# A nanobody against a histidine phosphatase family protein

The target is a histidine phosphatase family protein from Kineosporiaceae. The site is a largely helical surface, with nonpolar side chains bordered by charged ones. All binding effects described here are estimated from modeled structures and have not been tested experimentally.

Target sequence: MNPPSRGVRVLLWRHGRTAYNHTNRWQGQLDADLDDVGREQAARAAEVLAKQVAGVPVHLVASDLRRAADTAAALSALVGLEPVLDRRLREIDAGAWEGLTRAEIADAGMRDELDAWARGEDVRIGRTGERRSEVGLRGAQAVAEHVRAVPEGGTLVVAAHGGLLRGAVLTLLGLDPAAWNVFGGLGNCAWAELSVRVDVASGGAPVDGSWRLIRYNVSAVDY

Starting nanobody: EVQLVESGGGVVQPGGSLRLSCAASGFTVSSYLMSWVRQAPGKGPEWVSSILFGGGFKLYADSVKGRFTISRDNSKNTLYLQMNSLRPEDTALYYCARDVVPSKSLDLPYSSQGTLVTVSS

Here is the predicted structure of the unmutated complex.
């Protein structure tokens, strides 16, 4: 006899555009603000997401970096919930790459590391930053922990960052970090949708092997 | 109530091997991210390794990669750390922990005793 379980819907939502996105600069954990386009992206995506969660309980979580928290705030205003902020959902710590373009990183003597990153190798970026696998692990742990707090029939919404969310998806699905380059990047304010079964008897622990990717890189323009 | 009991430490020569065990009670090990953390004398805690729920992903600190292996036995509700090619700098008190990930600032469970590994000739 299998233990009782229930389904949880998970929406992983990338923050809106910042000036660093617009100028192709690494942000990492620099606390950049949304630009005007990013605020509009967040408002538009929030309208779609609010309809998708209408009539069900919502657990709303965000990275504590402003671009993600402000993106979540657009949904907060529509659903009447304050986001729970979680620093484990921050973007990759990019070390010495933060603030730089690809060309500037290469010119600063870090071309070999940049090339390894581009090939999908699990390198520590910016000399002192994180590896993709480390980011994926902390992102997946944070998402799995927050799933436990989702009421029956409810939805988890997580506002965070492109690198963090791709890594978390790979990790939750049990995929090798080498699969990073198989997944395209999430667009600003795009989201991924996953489902997971949780074990009622264990206080909502995710059931092993039950994570499913339902949709990836969904945009408000698709509605 | 959550309890974690470490064992398997001891004195070993450089190049030697040890296997640490962590017996868990009050929760199911396979449902949580499990980690090993160590603390050398006079130093702060250092994350060593993690194994994700589901068992498919394992991560290691750069200082131990290729030498240490994390694993678990769900039937015994027990976490393991196989330590090979031990070096004097691996000397530390080793703890297992639930829900601990790599971080610049680690908090250890206060109630755990850990298991001491001493690597010396």
């Amino acid at each position: 006899m299998n233990p009782p379980s229930r389904g949880v819907r998970v929406l992983l939502w990338r923050h809106g555009r910042t000036a660093y996105n617009h100028t192709n600069r690494w942000q990492g954990q620099l606390d950049a603000d949304l630009d005007d386009v990013g605020r509009e992206q967040a408002a538009r995506a929030a309208e779609v997401l609010a309809k998708q969660v209408a009539g069900v309980p919502v657990h709303l979580v965000a990275s504590d970096l402003r671009r993600a928290a402000d993106t979540a705030a657009a949904l907060s205003a529509l659903v009447g919930l304050e986001p729970v902020l979680d620093r484990r959902l921050r973007e990759i710590d990019a070390g010495a790459w933060e603030g730089l373009t690809r060309a500037e990183i290469a010119d600063a003597g870090m071309r070999d590391e940049l090339d390894a990153w581009a090939r999908g190798e699990d390198v520590r970026i910016g000399r002192t930053g994180e590896r993709r696998s480390e980011v994926g692990l902390r992102g997946a742990q944070a998402v799995a922990e927050h799933v436990r707090a989702v009421p029956e029939g409810g939805t988890l919404v997580v506002a965070a960052h492109g690198g963090l969310l791709r890594g978390a998806v790979l990790t939750l699905l049990g995929l090798d970090p080498a699969a990073w380059n198989v997944f395209g990047g999430l667009g600003n304010c795009a989201w991924a949708e996953l489902s997971v079964r949780v074990d009622v008897a264990s206080g909502g622990a995710p059931v092993d092997g039950s994570w499913r990717l339902i949709r990836y890189n969904v945009s408000a323009v698709d509605y | 109530e959550v309890q974690l009991v470490e064992s398997g430490g001891g004195v070993v020569q450089p190049g030697g091997s040890l296997r640490l065990s962590c017996a868990a009670s009050g929760f199911t090990v396979s449902s949580y991210l499990m980690s090993w953390v160590r603390q050398a004398p006079g130093k702060g805690p250092e994350w060593v390794s993690s194994i994700l729920f589901g068992g498919g992903f394992k991560l290691y600190a750069d200082s131990v990669k290729g030498r240490f292996t994390i694993s678990r036995d769900n039937s015994k509700n027990t976490l393991y750390l196989q330590m090979n090619s031990l070096r004097p700098e691996d000397t530390a008190l080793y703890y297992c922990a639930r829900d601990v990930v790599p971080s610049k600032s680690l908090d250890l469970p206060y109630s755990s005793q850990g298991t001491l590994v001493t690597v010396s000739s």

Numbering runs sequentially along each chain, not by an antibody scheme. Residues belong to the nanobody unless assigned to the target. Each design is made from, and compared with, the best one so far, called the template.

At the start, Leu33, Leu52, Leu59 and Pro102 gather around target Leu137. Asp99 hydrogen-bonds to target Gln141, while Asp62 and Lys104 form salt bridges.

## Around target Leu137 and Thr171

The first design combines Val29Ile, Leu52Met and Ser103Gly, and is predicted to bind about as well as the template. Leu52 rests against target Leu137, whereas methionine reaches target Ala140 and Thr171, perhaps an even exchange of nonpolar contacts. Positions 29 and 103 make no lasting contact before or after. The template stays.

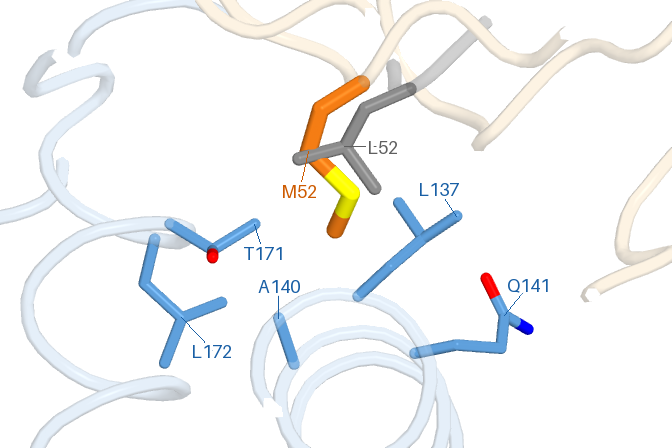
Leu52Met, with the old side chain gray, the new one orange, and target residues including Leu137, Ala140 and Thr171 blue. Here and below, any dashes link polar atoms that lie close in one sampled model; the text goes by what most predictions agree on, which may be fewer bonds.

Leu33Trp, Leu52Gln and Val101Glu together are predicted to diminish binding. The original side chains cover target Leu137, Arg138 and Gln141, and the variant cannot be placed reliably. Extra bulk or polarity may suit this close-fitting patch poorly.

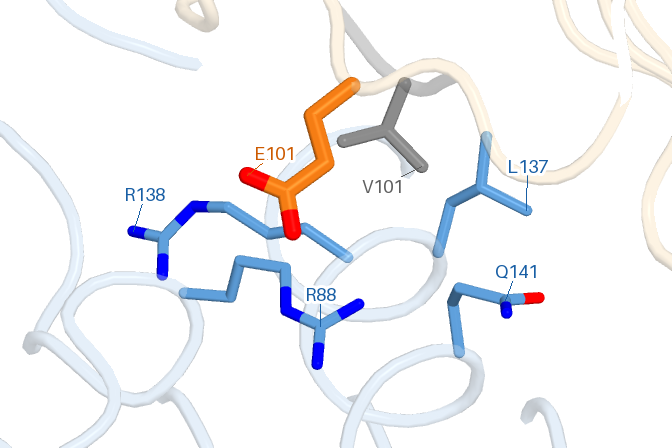
Val101Glu, laid onto the template's pose, near target Arg88, Arg138 and Gln141.

With Leu33Thr, Phe57Tyr and Ser105Asp, the nanobody is expected to be a stronger binder. Position 33 trades packing against target Leu137 and Gln141 for a hydrogen bond to that glutamine. Tyr57 keeps target Thr171 and Pro177 but loses Gly174, and position 105 still has no steady partner. The hydrogen bond may outweigh a new approach of Asp99 to the like-charged target Glu145, though no mutation is isolated. All three enter the template.

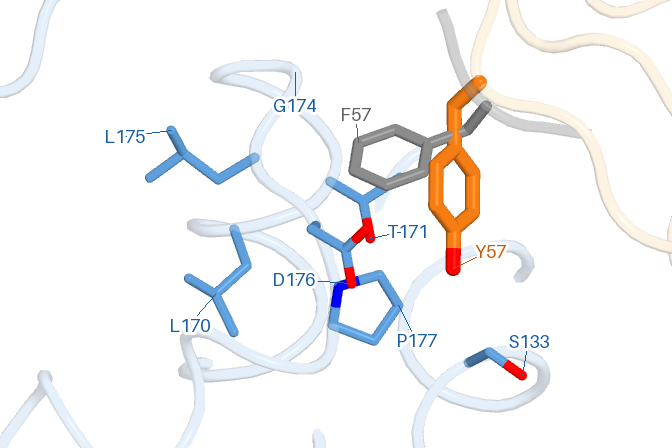
Phe57Tyr beside target Thr171, Gly174 and Pro177.

The design carrying Ser31Tyr, Tyr32Trp and Tyr57Arg is far inferior by the score. In the template, Ser31 grazes target Arg148, Tyr32 lies against it, and Tyr57 meets target Thr171 and Pro177. No dependable complex emerges, so crowding by larger rings and a misplaced charge are only possibilities.

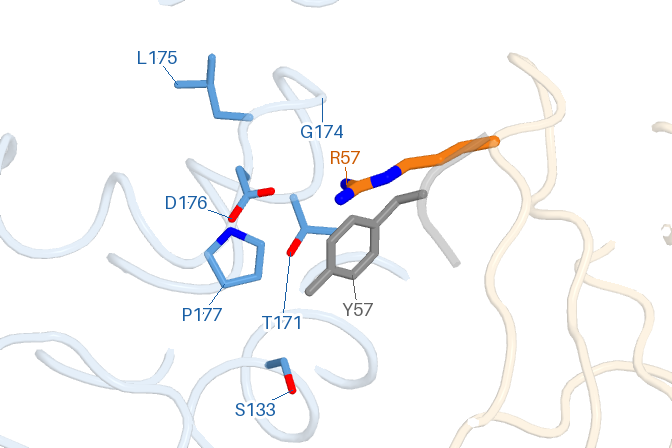
Tyr57Arg with target Thr171, Asp176 and Pro177.

Thr33Leu, Leu52Ile and Asp107Tyr are predicted to diminish binding sharply. They remove the hydroxyl that bonds to target Gln141 and alter the branching beside target Leu137, while Asp107 has no regular contact to lose. The new geometry is uncertain. Since the starting design accommodates Leu33, that mutation alone is an unconvincing explanation.

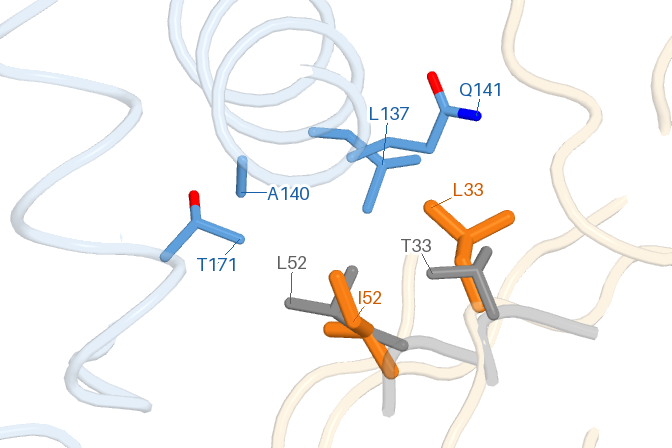
Leu52Ile and Thr33Leu around target Leu137 and Gln141.

Combining Ser31Thr, Leu52Gly and Gly55Ala is expected to give a much weaker binder. Ser31 and Gly55 only brush the target, but Leu52 leans on target Leu137. Glycine could leave a cavity there and loosen the loop, although the variant's placement is too uncertain to tell.

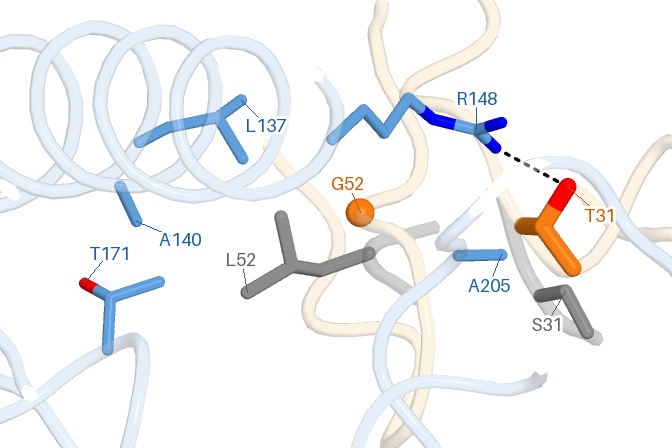
Ser31Thr and Leu52Gly with target Leu137, Arg148 and Ala205.

## The second and third binding loops

Ser103Val, on its own, is predicted to boost binding. Serine has no steady contact, whereas valine lightly touches target Arg138. Elsewhere, Tyr57 gains contact with target Leu137, and Tyr60 forms a backbone hydrogen bond with target Arg131. The benefit may therefore come partly from a shift in how the nanobody sits. Val103 is carried forward.

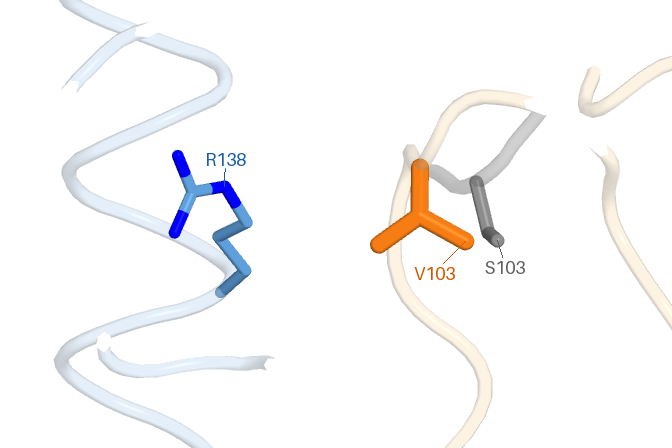
Ser103Val next to target Arg138.

Gly54Ser, Tyr57Ile and Asp99His make a design that is far inferior by the score. Gly54 sits near target Asp208, Tyr57 spans target Leu137, Thr171 and Pro177, and Asp99 bonds to target Gln141. Losing either the broad ring or the carboxylate could matter, but there is no trustworthy arrangement to inspect.

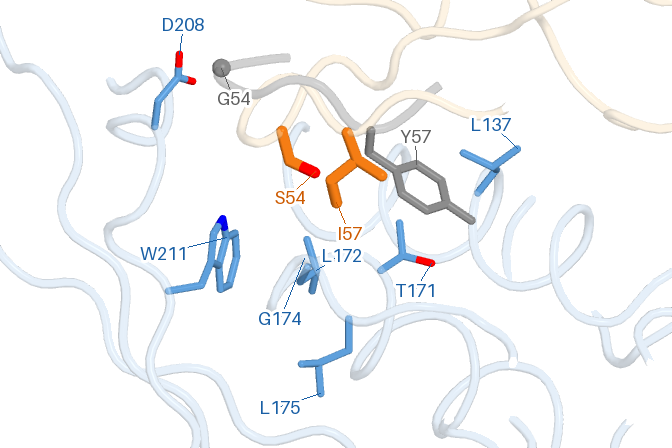
Tyr57Ile and Gly54Ser near target Leu137, Thr171 and Asp208.

Next, Phe53Trp, Leu59Tyr and Val101Phe are predicted to diminish binding greatly. Each enlarges a side chain already in contact: Phe53 with target Ala144 and Pro206, Leu59 with target Ser133, Glu134 and Leu137, and Val101 with target Arg138 and Gln141. The variant finds no convincing fit, possibly for lack of room.

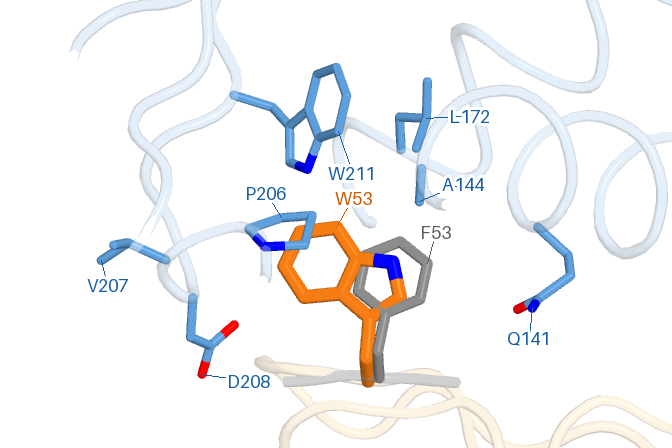
Phe53Trp, overlaid on the template's pose, among target Ala144, Pro206 and Trp211.

With Tyr32Arg, Phe53Asn and Tyr57Asp, a far weaker binder is expected. Three aromatic contacts give way to polar or charged groups, and the binding orientation is unresolved. Lost nonpolar surface is a plausible cause, and Arg32 might also repel target Arg148, the tyrosine's partner.

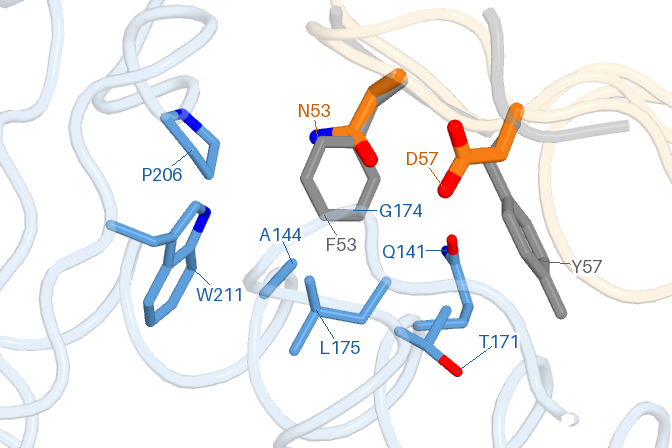
Tyr57Asp and Phe53Asn, placed in the template's pose, near target Ala144, Thr171 and Pro206.

The combination of Gly55Arg, Tyr57Phe and Val103Trp is superior by the score. Where valine merely grazes target Arg138, tryptophan lies against target Arg87, Arg90 and Arg138; its broad, electron-rich ring is a natural partner for arginines. Position 55 goes from a light touch to a backbone hydrogen bond with target Asp208. Phe57 retains target Leu137 and Pro177 but not Thr171.

These gains apparently outweigh a loosened Leu52 contact and the loss of the Tyr60 hydrogen bond, though the credit cannot be divided. This design becomes the template.

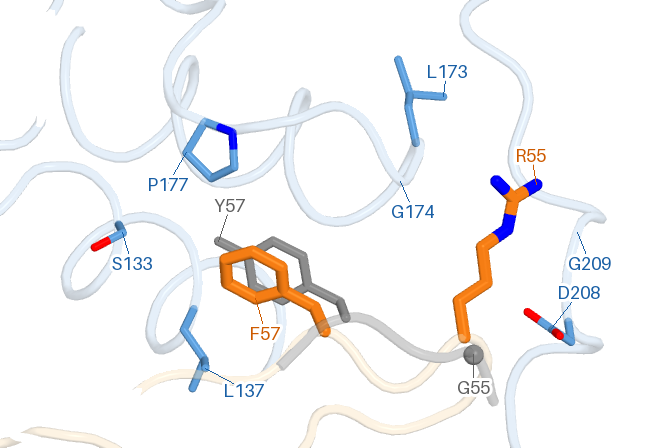
Tyr57Phe and Gly55Arg with target Leu137, Pro177 and Asp208.

## The target's arginine patch

Leu52Met, Val101Tyr and Trp103Ser are predicted to diminish binding steeply. Leu52 now only skims the target, while Val101 nestles among target Arg88, Leu137, Arg138 and Gln141. Tyrosine may overfill that space, and serine cannot cover the arginines as tryptophan does. No reliable structure confirms either idea.

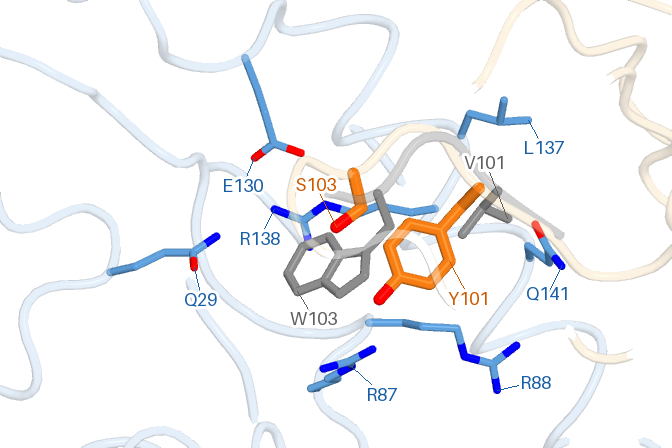
Val101Tyr and Trp103Ser near target Arg87, Arg88 and Arg138.

A design with Thr33Leu, Val101Ile and Trp103Gly is expected to be a much weaker binder. Leu33 packs against target Leu137 and Gln141 without threonine's hydrogen bond. Ile101 keeps valine's partners except target Leu137, and Gly103 loses the arginine contacts. Pro102 also leaves target Glu134, and the salt bridge from Lys104 to target Asp93 disappears, suggesting that the third loop partly disengages. A new Phe53 contact with target Leu172 and less charge conflict at Asp99 do not compensate.

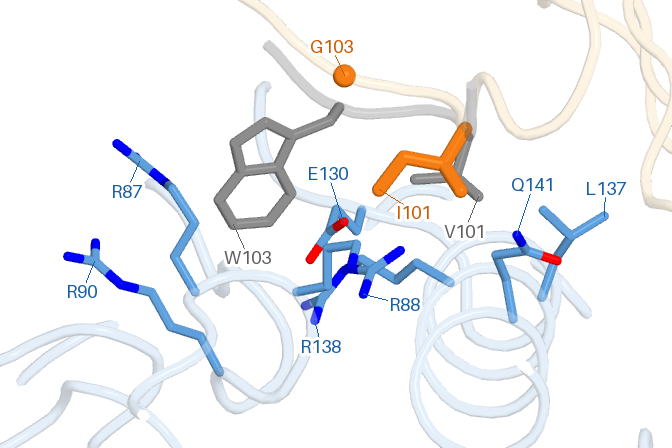
Val101Ile and Trp103Gly with target Arg87, Arg88, Arg90 and Arg138.

Thr33Leu, Phe57Arg and Val101Phe leave the design far inferior by the score. They remove a hydrogen bond to target Gln141, introduce charge where a ring meets target Leu137 and Pro177, and enlarge the closely surrounded valine. Any of these could contribute, and the new contacts cannot be assigned.

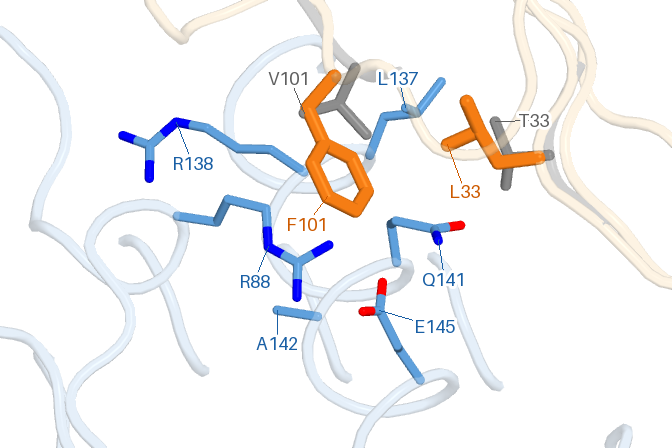
Val101Phe and Thr33Leu, superimposed on the template's pose, beside target Leu137, Arg138 and Gln141.

## From target Gln141 to Pro206 and Asp208

Together, Leu52Tyr, Phe57Met and Asp99Asn are predicted to diminish binding substantially. Near target Leu137, a marginal leucine becomes a bulky ring and a contacting ring becomes a flexible chain. Asparagine should remove the repulsion from target Glu145 and could still bond to target Gln141, but any benefit is hidden in a variant with no well-defined placement.

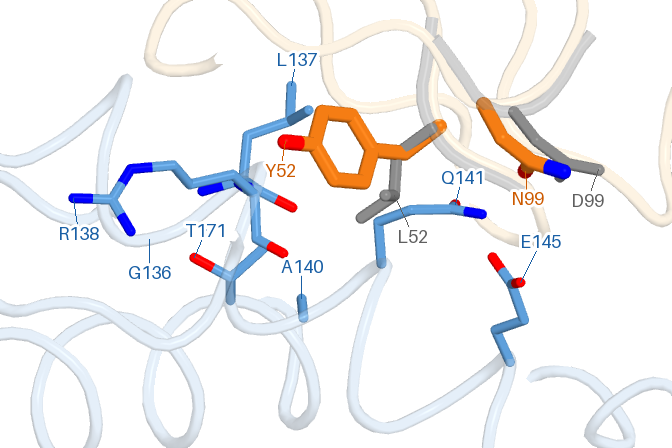
Asp99Asn and Leu52Tyr, set in the template's pose, near target Leu137, Gln141 and Glu145.

Leu52Ala, Gly54His and Asp99Tyr are expected to yield a far weaker binder. Ala52 still brushes target Leu137, and His54 makes fuller contact with target Asp208 than glycine does. Tyr99 lies against target Gln141 and Glu145 but lacks aspartate's hydrogen bond, and the template's backbone hydrogen bond between Asp105 and target Arg87 is lost. Added packing seems a poor substitute for these bonds.

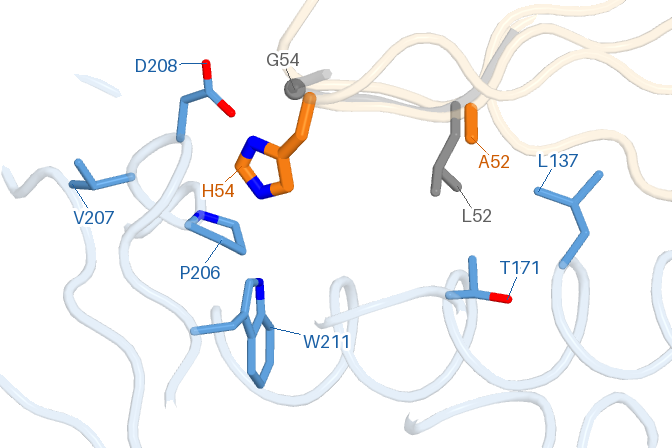
Gly54His and Leu52Ala with target Leu137, Thr171 and Asp208.

The single mutation Phe53Leu is far inferior by the score. Leucine still meets target Ala144 and Pro206, and Leu52 even regains its packing against target Leu137, so the contacts do not explain the drop. The flat ring may fill this spot more completely.

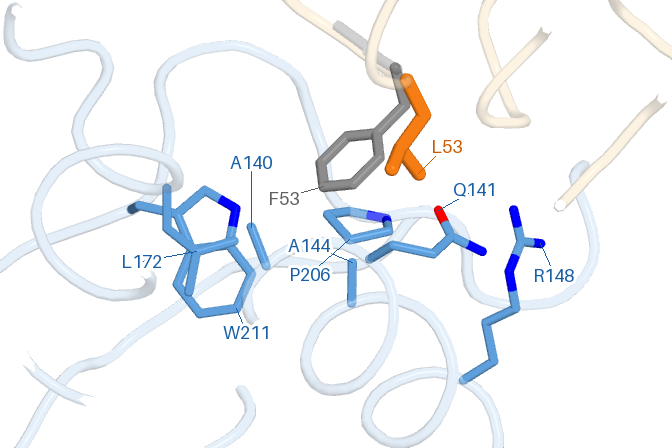
Phe53Leu among target Ala144, Pro206 and Trp211.

## The whole interface

The best design is the template produced by Gly55Arg, Tyr57Phe and Val103Trp. It differs from the start by Leu33Thr, Gly55Arg, Ser103Trp and Ser105Asp, and is expected to be a much stronger binder, with moderate confidence in its modeled interface.

Final nanobody: EVQLVESGGGVVQPGGSLRLSCAASGFTVSSYTMSWVRQAPGKGPEWVSSILFGRGFKLYADSVKGRFTISRDNSKNTLYLQMNSLRPEDTALYYCARDVVPWKDLDLPYSSQGTLVTVSS

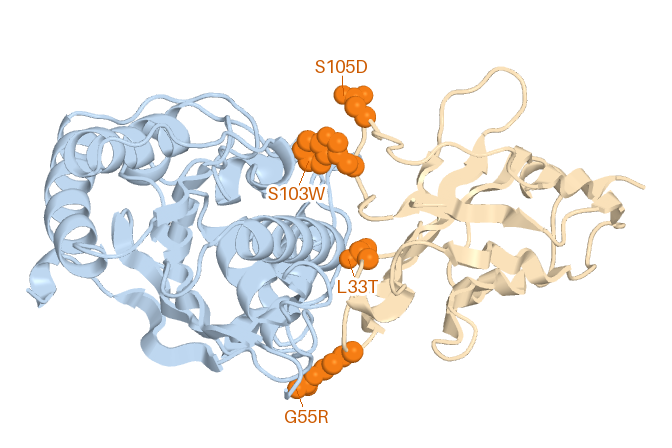
The final complex, with the target pale blue, the nanobody pale orange, and side chains that differ from the start as orange spheres.

The predictions favor nonpolar cover for target Leu137, supplied by Phe57, Leu59, Val101 and Pro102, and small hydrogen-bonding partners for target Gln141, supplied by Thr33 and Asp99. They also favor aromatic rings: Phe53 on target Ala144 and Pro206, Tyr32 on target Arg148, and Trp103 on the arginine patch. Position 57 accepts phenylalanine or tyrosine. Salt bridges join Asp62 to target Arg124 and Arg131, and Lys104 to target Asp93, though neither position is varied.

The predictions disfavor leucine at 53, a large ring or negative charge at 101, loss of the ring at 57 or 103, and replacement of Asp99. Only Phe53Leu and Ser103Val are examined alone, so the other preferences are inferred from combined mutations.